A tyrosine on a helix, with a leucine, prolines and charged loop residues nearby, marks the binding site on the target, a bacterial DUF370 domain-containing protein. The binder is a 116-residue nanobody, examined here as a ranked series of variants. All structures and binding effects are computed predictions, not experimental findings.

Target sequence: MYLHLGNNYVIKNSEIIGIFDIRNKRTNLYRLFLKPQLGTSKVLDLTDAYPPASCIVTSDKIILSGISSKTLMNR

Starting nanobody: QLQLVESGGGLVQAGGSLRLSCTASGSTYRMGWFRQGPGKEREFVAVIGSFDGKIYYVDSVKGRFTISRDNAKNTLYLQMNSLKSEDTAVYYCAALSLDDFSEWYWGKGTRVTVSS

The predicted pose of the binder on its target:
């Protein structure tokens, strides 16, 4: 089964390690995991004109989506 | 709090060119330009990623507008060529702060008027 992440990007649900809200920048997820990796090839930003709302972690990528983690997890 | 200061707007005849500038007071994740024409909602024009350099344009400006950024000066540019009357708008610099990129910070805007 596939999940649409925006910008015509789909991923197999089985490849997803986790889906996280990234709007709270005081979390250890943002500070210690996401922020240091911004600008590296591991980060795939799917948000054209929209602010990033969630990150989707796979074994080799961190995907930024403009779709909220709550919306993605309800699909 | 991130502050954005635009400049470069003005009156220009159709077919002419203008260059807009915007300086940010702090670190950004993404910068861009939006515009609001008379009686219209604010619309996306162009964005550029501060880290990946990815550029996106609205279709109506592709080939005519060029967005660019000078990272050392923390300054965003929009080169607008082949201007049309439809491009008349207040142009807003916008940025996602590196410390809080869940919503846009906005400049006060600079007016561009394209006369026919």

In the starting design, which is the first lead, binder Y29 and R30 converge on target D45, while the binder loop from L98 to S102 meets target residues including R23, Y30 and K35.

## Variant 1: L98V

Relative to the current lead, L98V makes the predicted interaction neither stronger nor weaker. Valine keeps the backbone hydrogen bond to target Y30 but no longer rests against target K35, suggesting that this side-chain contact is dispensable. The lead keeps leucine.

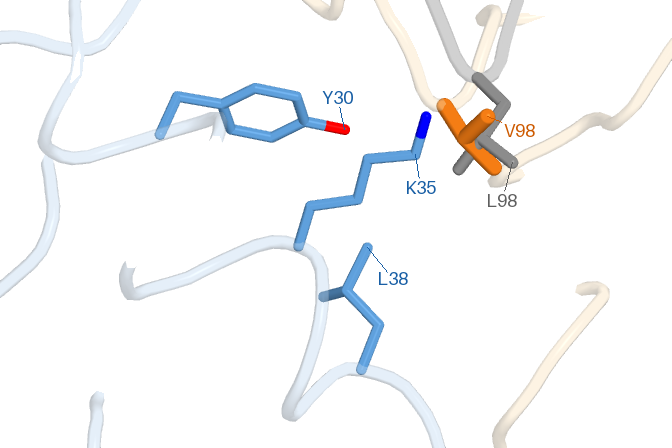
L98V beside target Y30, K35 and L38, with the old side chain gray, the new one orange and target residues blue. Here and below, any dashes link polar atoms that lie close in one sampled model; the text counts only contacts that most of the models share.

## Variant 2: Y56K/S102K

The computed effect of Y56K/S102K on binding is about neutral. Binder K56 lies against target D48, as tyrosine does, while K102 only grazes target R23 and P51. New contacts from binder K54 and W104 may offset the looser fit at R23. Neither replacement is kept.

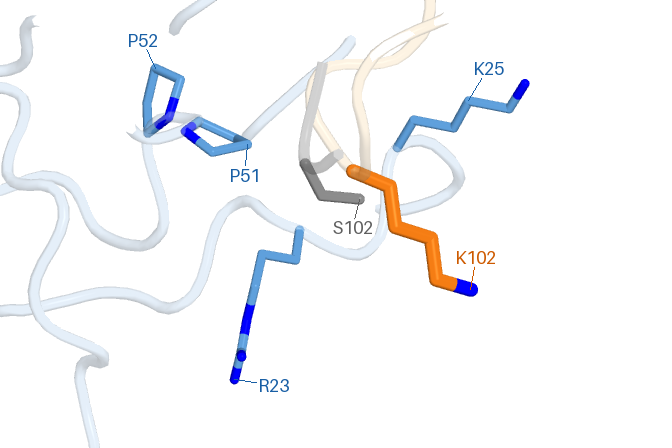
S102K with target R23, K25, P51 and P52.

## Variant 3: Y56D/L98W

Y56D/L98W is worth a look, because it impairs modelled binding. The nanobody cannot be placed reliably, so its new contacts are unknown. Aspartate may be repelled by target D48, or tryptophan may crowd target Y30 and K35, but the two effects cannot be separated. The lead stands.

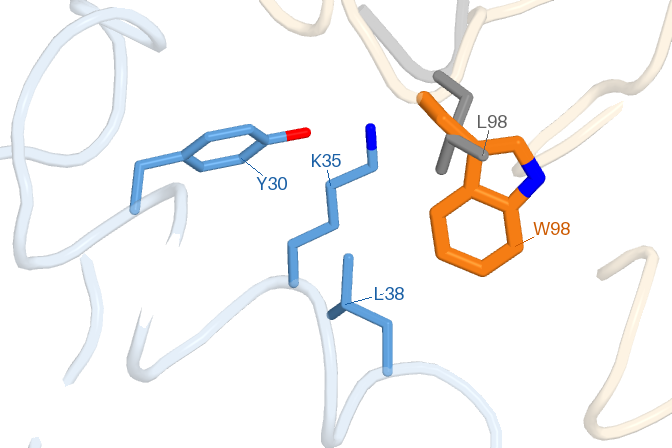
L98W with target Y30, K35 and L38.

## Variant 4: F101L

F101L makes predicted binding much stronger. Phenylalanine contacts target I22, K25, Y30 and P52; leucine exchanges K25 for L38 and keeps the rest. Nearby, binder L98 also reaches target L38, and binder D100 gains a backbone hydrogen bond to target Y30. The smaller, branched side chain probably lets the loop settle into this hydrophobic patch. This variant becomes the lead.

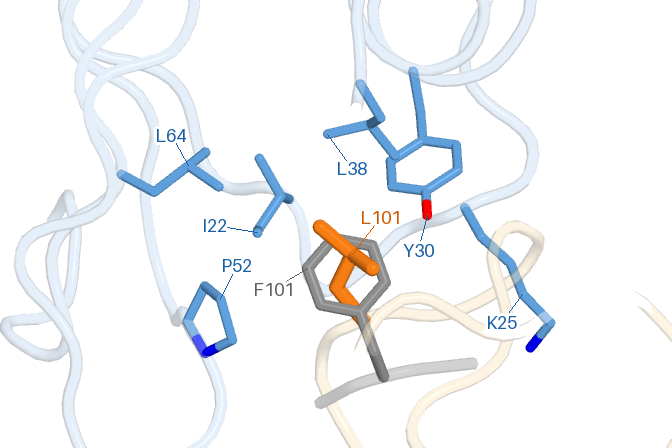
F101L among target I22, K25, Y30, L38, P52 and L64.

## Variant 5: L96F/S97N

In silico, L96F/S97N should lower affinity sharply. In the current lead, binder L96 sits on target P51 and S97 merely brushes target Y30; the variant has no dependable bound arrangement. A phenyl ring may be too bulky against the proline, although asparagine could contribute. Both replacements are dropped.

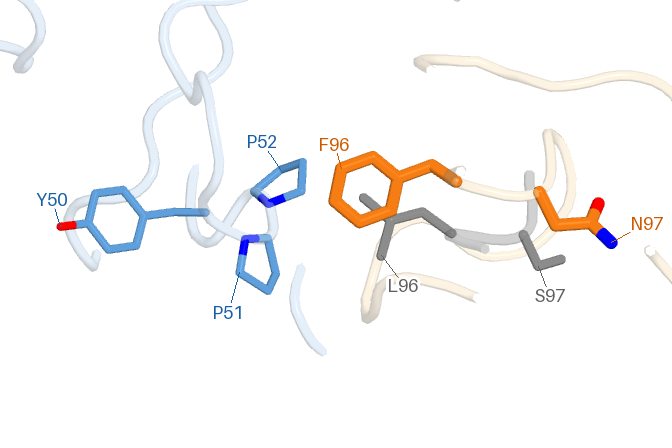
L96F/S97N with target Y50, P51 and P52.

## Variant 6: S102Q

Consider S102Q, which leaves expected affinity about level with the current lead. Glutamine stays against target R23 and adds a hydrogen bond to the backbone of target P52. Losses elsewhere, including the bond from binder D100 to target Y30, may cancel that gain. Serine stays.

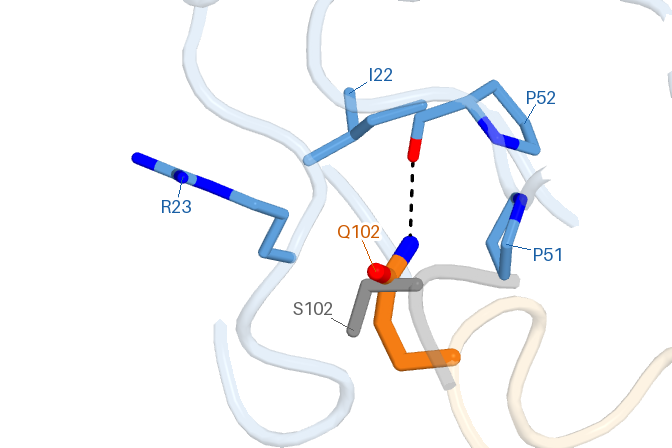
S102Q with target I22, R23, P51 and P52.

## Variant 7: L96I

Relative to the current lead, L96I weakens the modelled interaction. Isoleucine still touches target P51, but binder D100 loses its bonds to target K25 and Y30, and binder L98 leaves target L38. Branching closer to the backbone may shift the loop, at a cost that new contacts elsewhere do not repay. Leucine is retained.

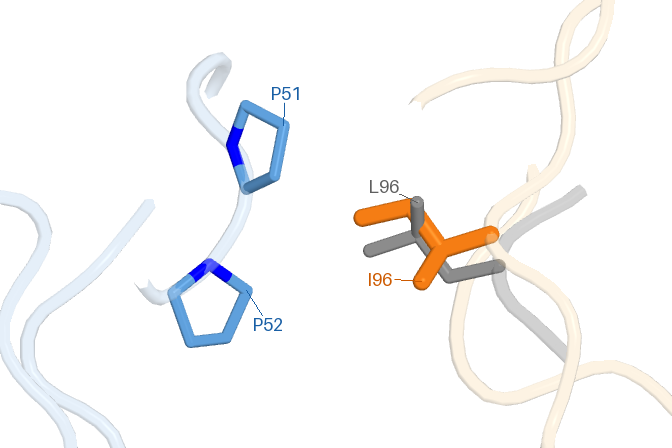
L96I with target P51 and P52.

## Variant 8: S97Y

The predicted effect of S97Y, judged against the current lead, is neutral. Both side chains only skim target Y30, so this position seems to lie at the margin of the interface. Binder L101 loses contact with target I22 at no evident cost. The replacement is not carried forward.

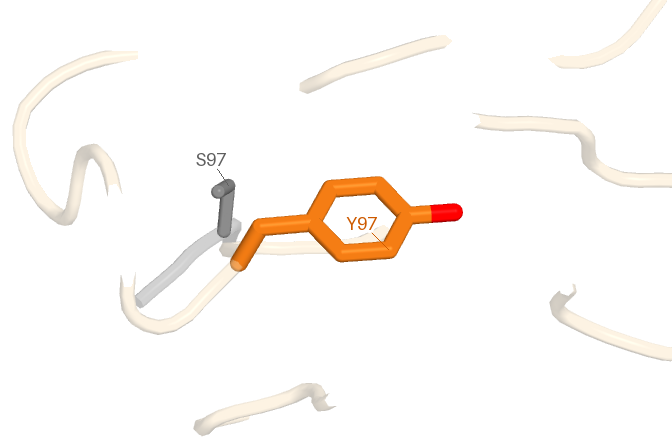
S97Y, with no target residue close enough to be drawn.

## Variant 9: S102L

S102L merits a look, because it severely impairs computed binding. Serine lies against target R23, whereas the leucine variant yields no trustworthy complex. Since glutamine is tolerated here, as is lysine in an earlier pair, the likely problem is a branched, nonpolar side chain rather than size alone. The lead is unchanged.

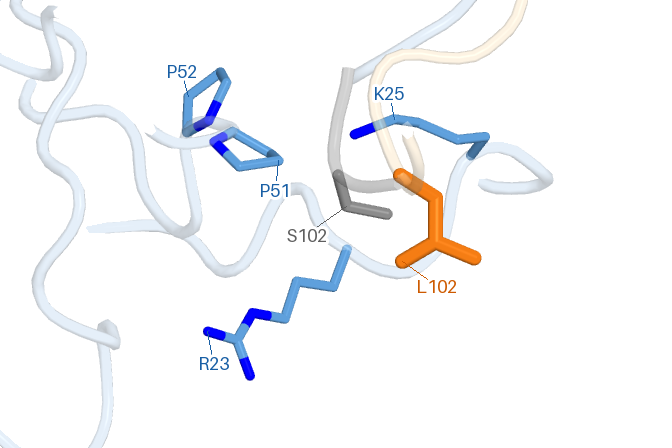
S102L with target R23, K25, P51 and P52.

## Variant 10: L101Y/S102D

L101Y/S102D makes predicted binding much weaker. No reliable placement emerges, even though aspartate could in principle pair with target R23. Returning a ring to the patch around target Y30 plausibly undoes the benefit of F101L, but neither replacement is tested alone. Both are set aside.

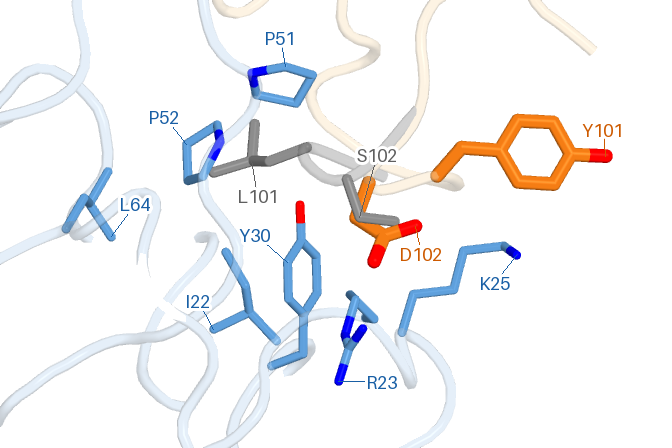
L101Y/S102D laid onto the earlier design's pose, with target I22, R23, K25, Y30 and P52.

## Variant 11: R30S/Y56K

In silico, R30S/Y56K should greatly lower affinity. In the current lead, binder R30 forms a salt bridge with target D45 and hydrogen bonds to target T47 and the backbone of D48 and Y50. Serine has neither the charge nor the reach for this network, and the variant's binding mode is uncertain. Because Y56K is tolerated in variant 2, losing arginine is the likelier cause. The lead stands.

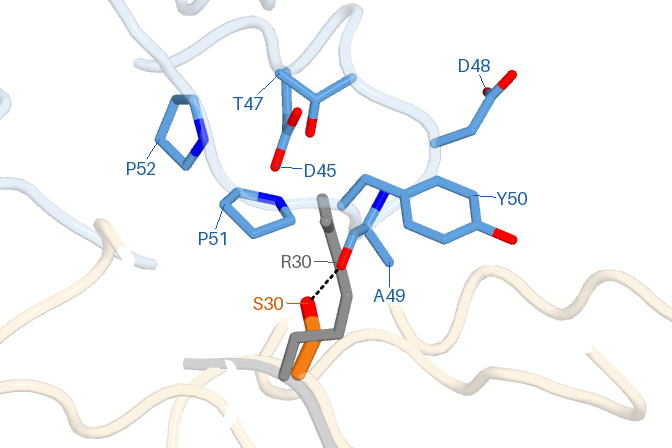
R30S with target D45, T47, D48 and Y50.

## Variant 12: D100W

Consider D100W, with which predicted affinity is neither raised nor lowered. Tryptophan gives up the salt bridge to target K25 but still leans on that residue, keeps the backbone bond to target Y30 and adds a hydrogen bond to the backbone of target R23. The trade appears even, and aspartate stays.

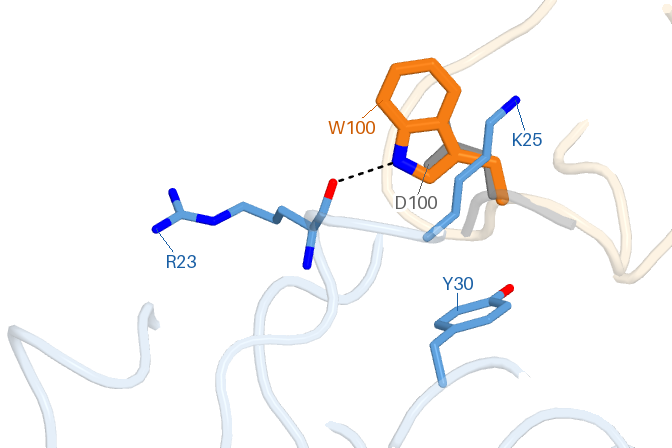
D100W with target R23, K25 and Y30.

## Variant 13: Y56H/L98Y

Relative to the current lead, Y56H/L98Y strengthens the computed interaction. Histidine remains against target D48 without tyrosine's hydrogen bond, and binder Y98 keeps leucine's contacts with target Y30 and L38. The benefit may come from new packing elsewhere, on target T40, T47 and D48, although contacts with target I22 and L64 are lost. Neither replacement can be credited alone, and both enter the lead.

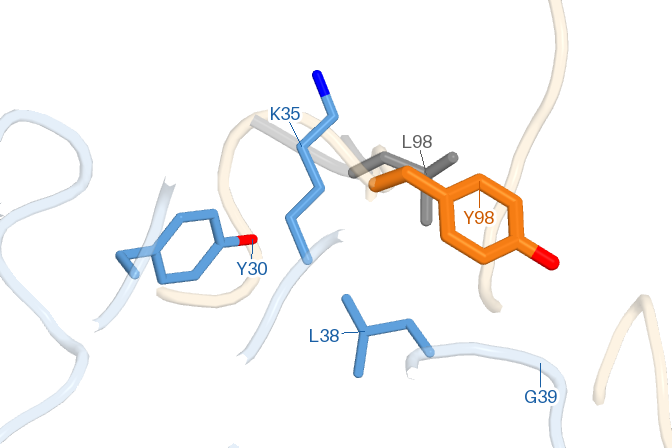
L98Y with target Y30, K35, L38 and G39.

## Variant 14: W104Y

The modelled effect of W104Y on binding is an improvement. Like tryptophan, tyrosine hydrogen-bonds to the backbone of target A49 and rests on target P51, but it also packs against A49. The smaller ring may fit this loop more closely while still supplying a polar group. This variant becomes the lead.

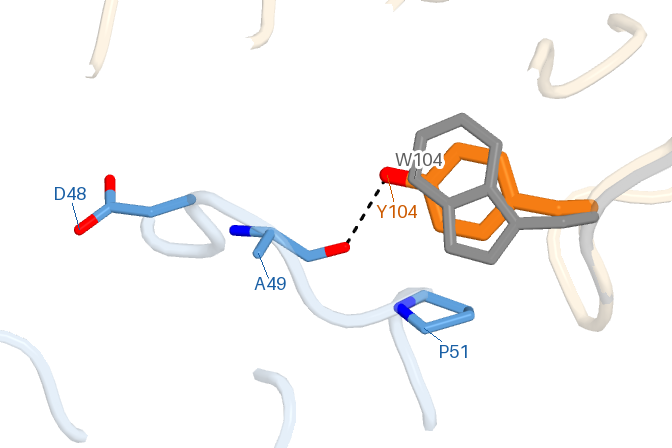
W104Y with target D48, A49 and P51.

## Variant 15: L101W

L101W deserves a look, because it strongly impairs predicted binding. Tryptophan touches more of the target, adding I22 and L34, yet binder residues 100 and 101 both lose their backbone bonds to target Y30, and binder S102 leaves target R23. The large ring appears to pry the loop out of position. Leucine is kept.

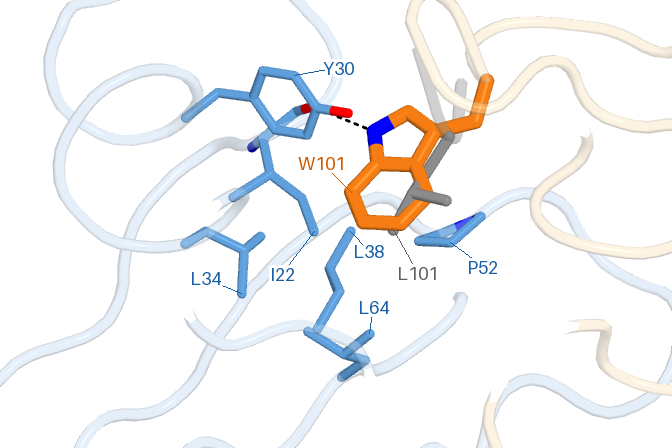
L101W among target I22, Y30, L34, L38, P52 and L64.

## Variant 16: L101M

L101M makes expected binding weaker. Methionine preserves the packing on target Y30, L38 and P52 but loses the backbone hydrogen bond to Y30. A flexible, unbranched chain may seat the loop less well, so hydrophobicity alone seems insufficient. The lead is unchanged.

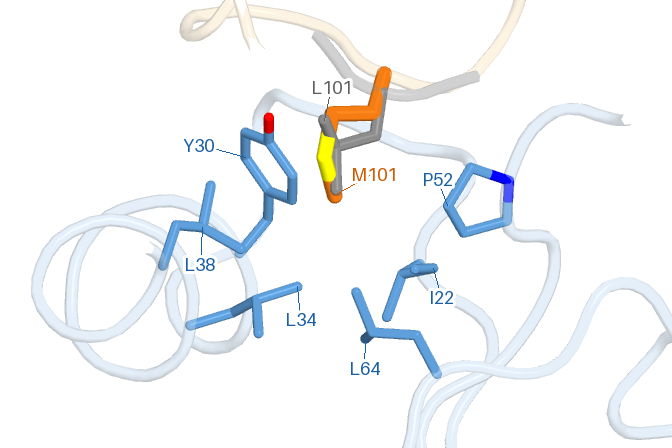
L101M among target I22, Y30, L34, L38, P52 and L64.

## Variant 17: D99I

In silico, D99I should lower affinity substantially. The salt bridge with target K35 gives way to glancing contacts, and binder D100 loses its backbone bond to target Y30. The charge pair probably helps hold the loop in place. Aspartate is retained.

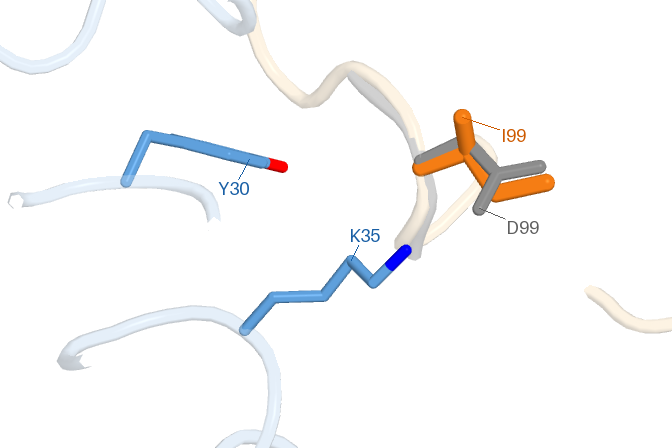
D99I with target Y30 and K35.

## Final design and target preferences

The best design overall is variant 14, which carries Y56H/L98Y/F101L/W104Y. It is predicted to bind far better than the start, with a confidently modelled interface.

Final nanobody: QLQLVESGGGLVQAGGSLRLSCTASGSTYRMGWFRQGPGKEREFVAVIGSFDGKIHYVDSVKGRFTISRDNAKNTLYLQMNSLKSEDTAVYYCAALSYDDLSEYYWGKGTRVTVSS

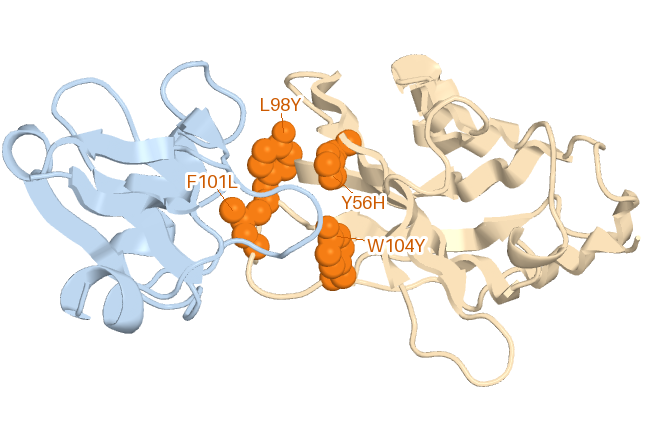
The final complex, with the target pale blue, the binder pale orange and side chains that differ from the start as orange spheres.

The predictions favor a compact hydrophobic contact supported by charge pairs. Binder position 101 does best with leucine against target Y30, L38 and P52, while binder R30 pairs with target D45 and binder D99 with target K35. Leucine at 96 and tyrosine at 104 suit the target loop around P51, and binder H56 and Y98 are favored as a pair. Binder positions 97 and 100 accept larger side chains without gain, and 102 tolerates polar ones such as serine and glutamine.

The predictions disfavor aromatic residues or methionine at 101, isoleucine and possibly phenylalanine at 96, leucine at 102, and removal of either charge pair. Extra contacts do not in themselves improve predicted binding; side chains that let the binder loop keep its backbone hydrogen bonds to target Y30 appear to be the safer choice.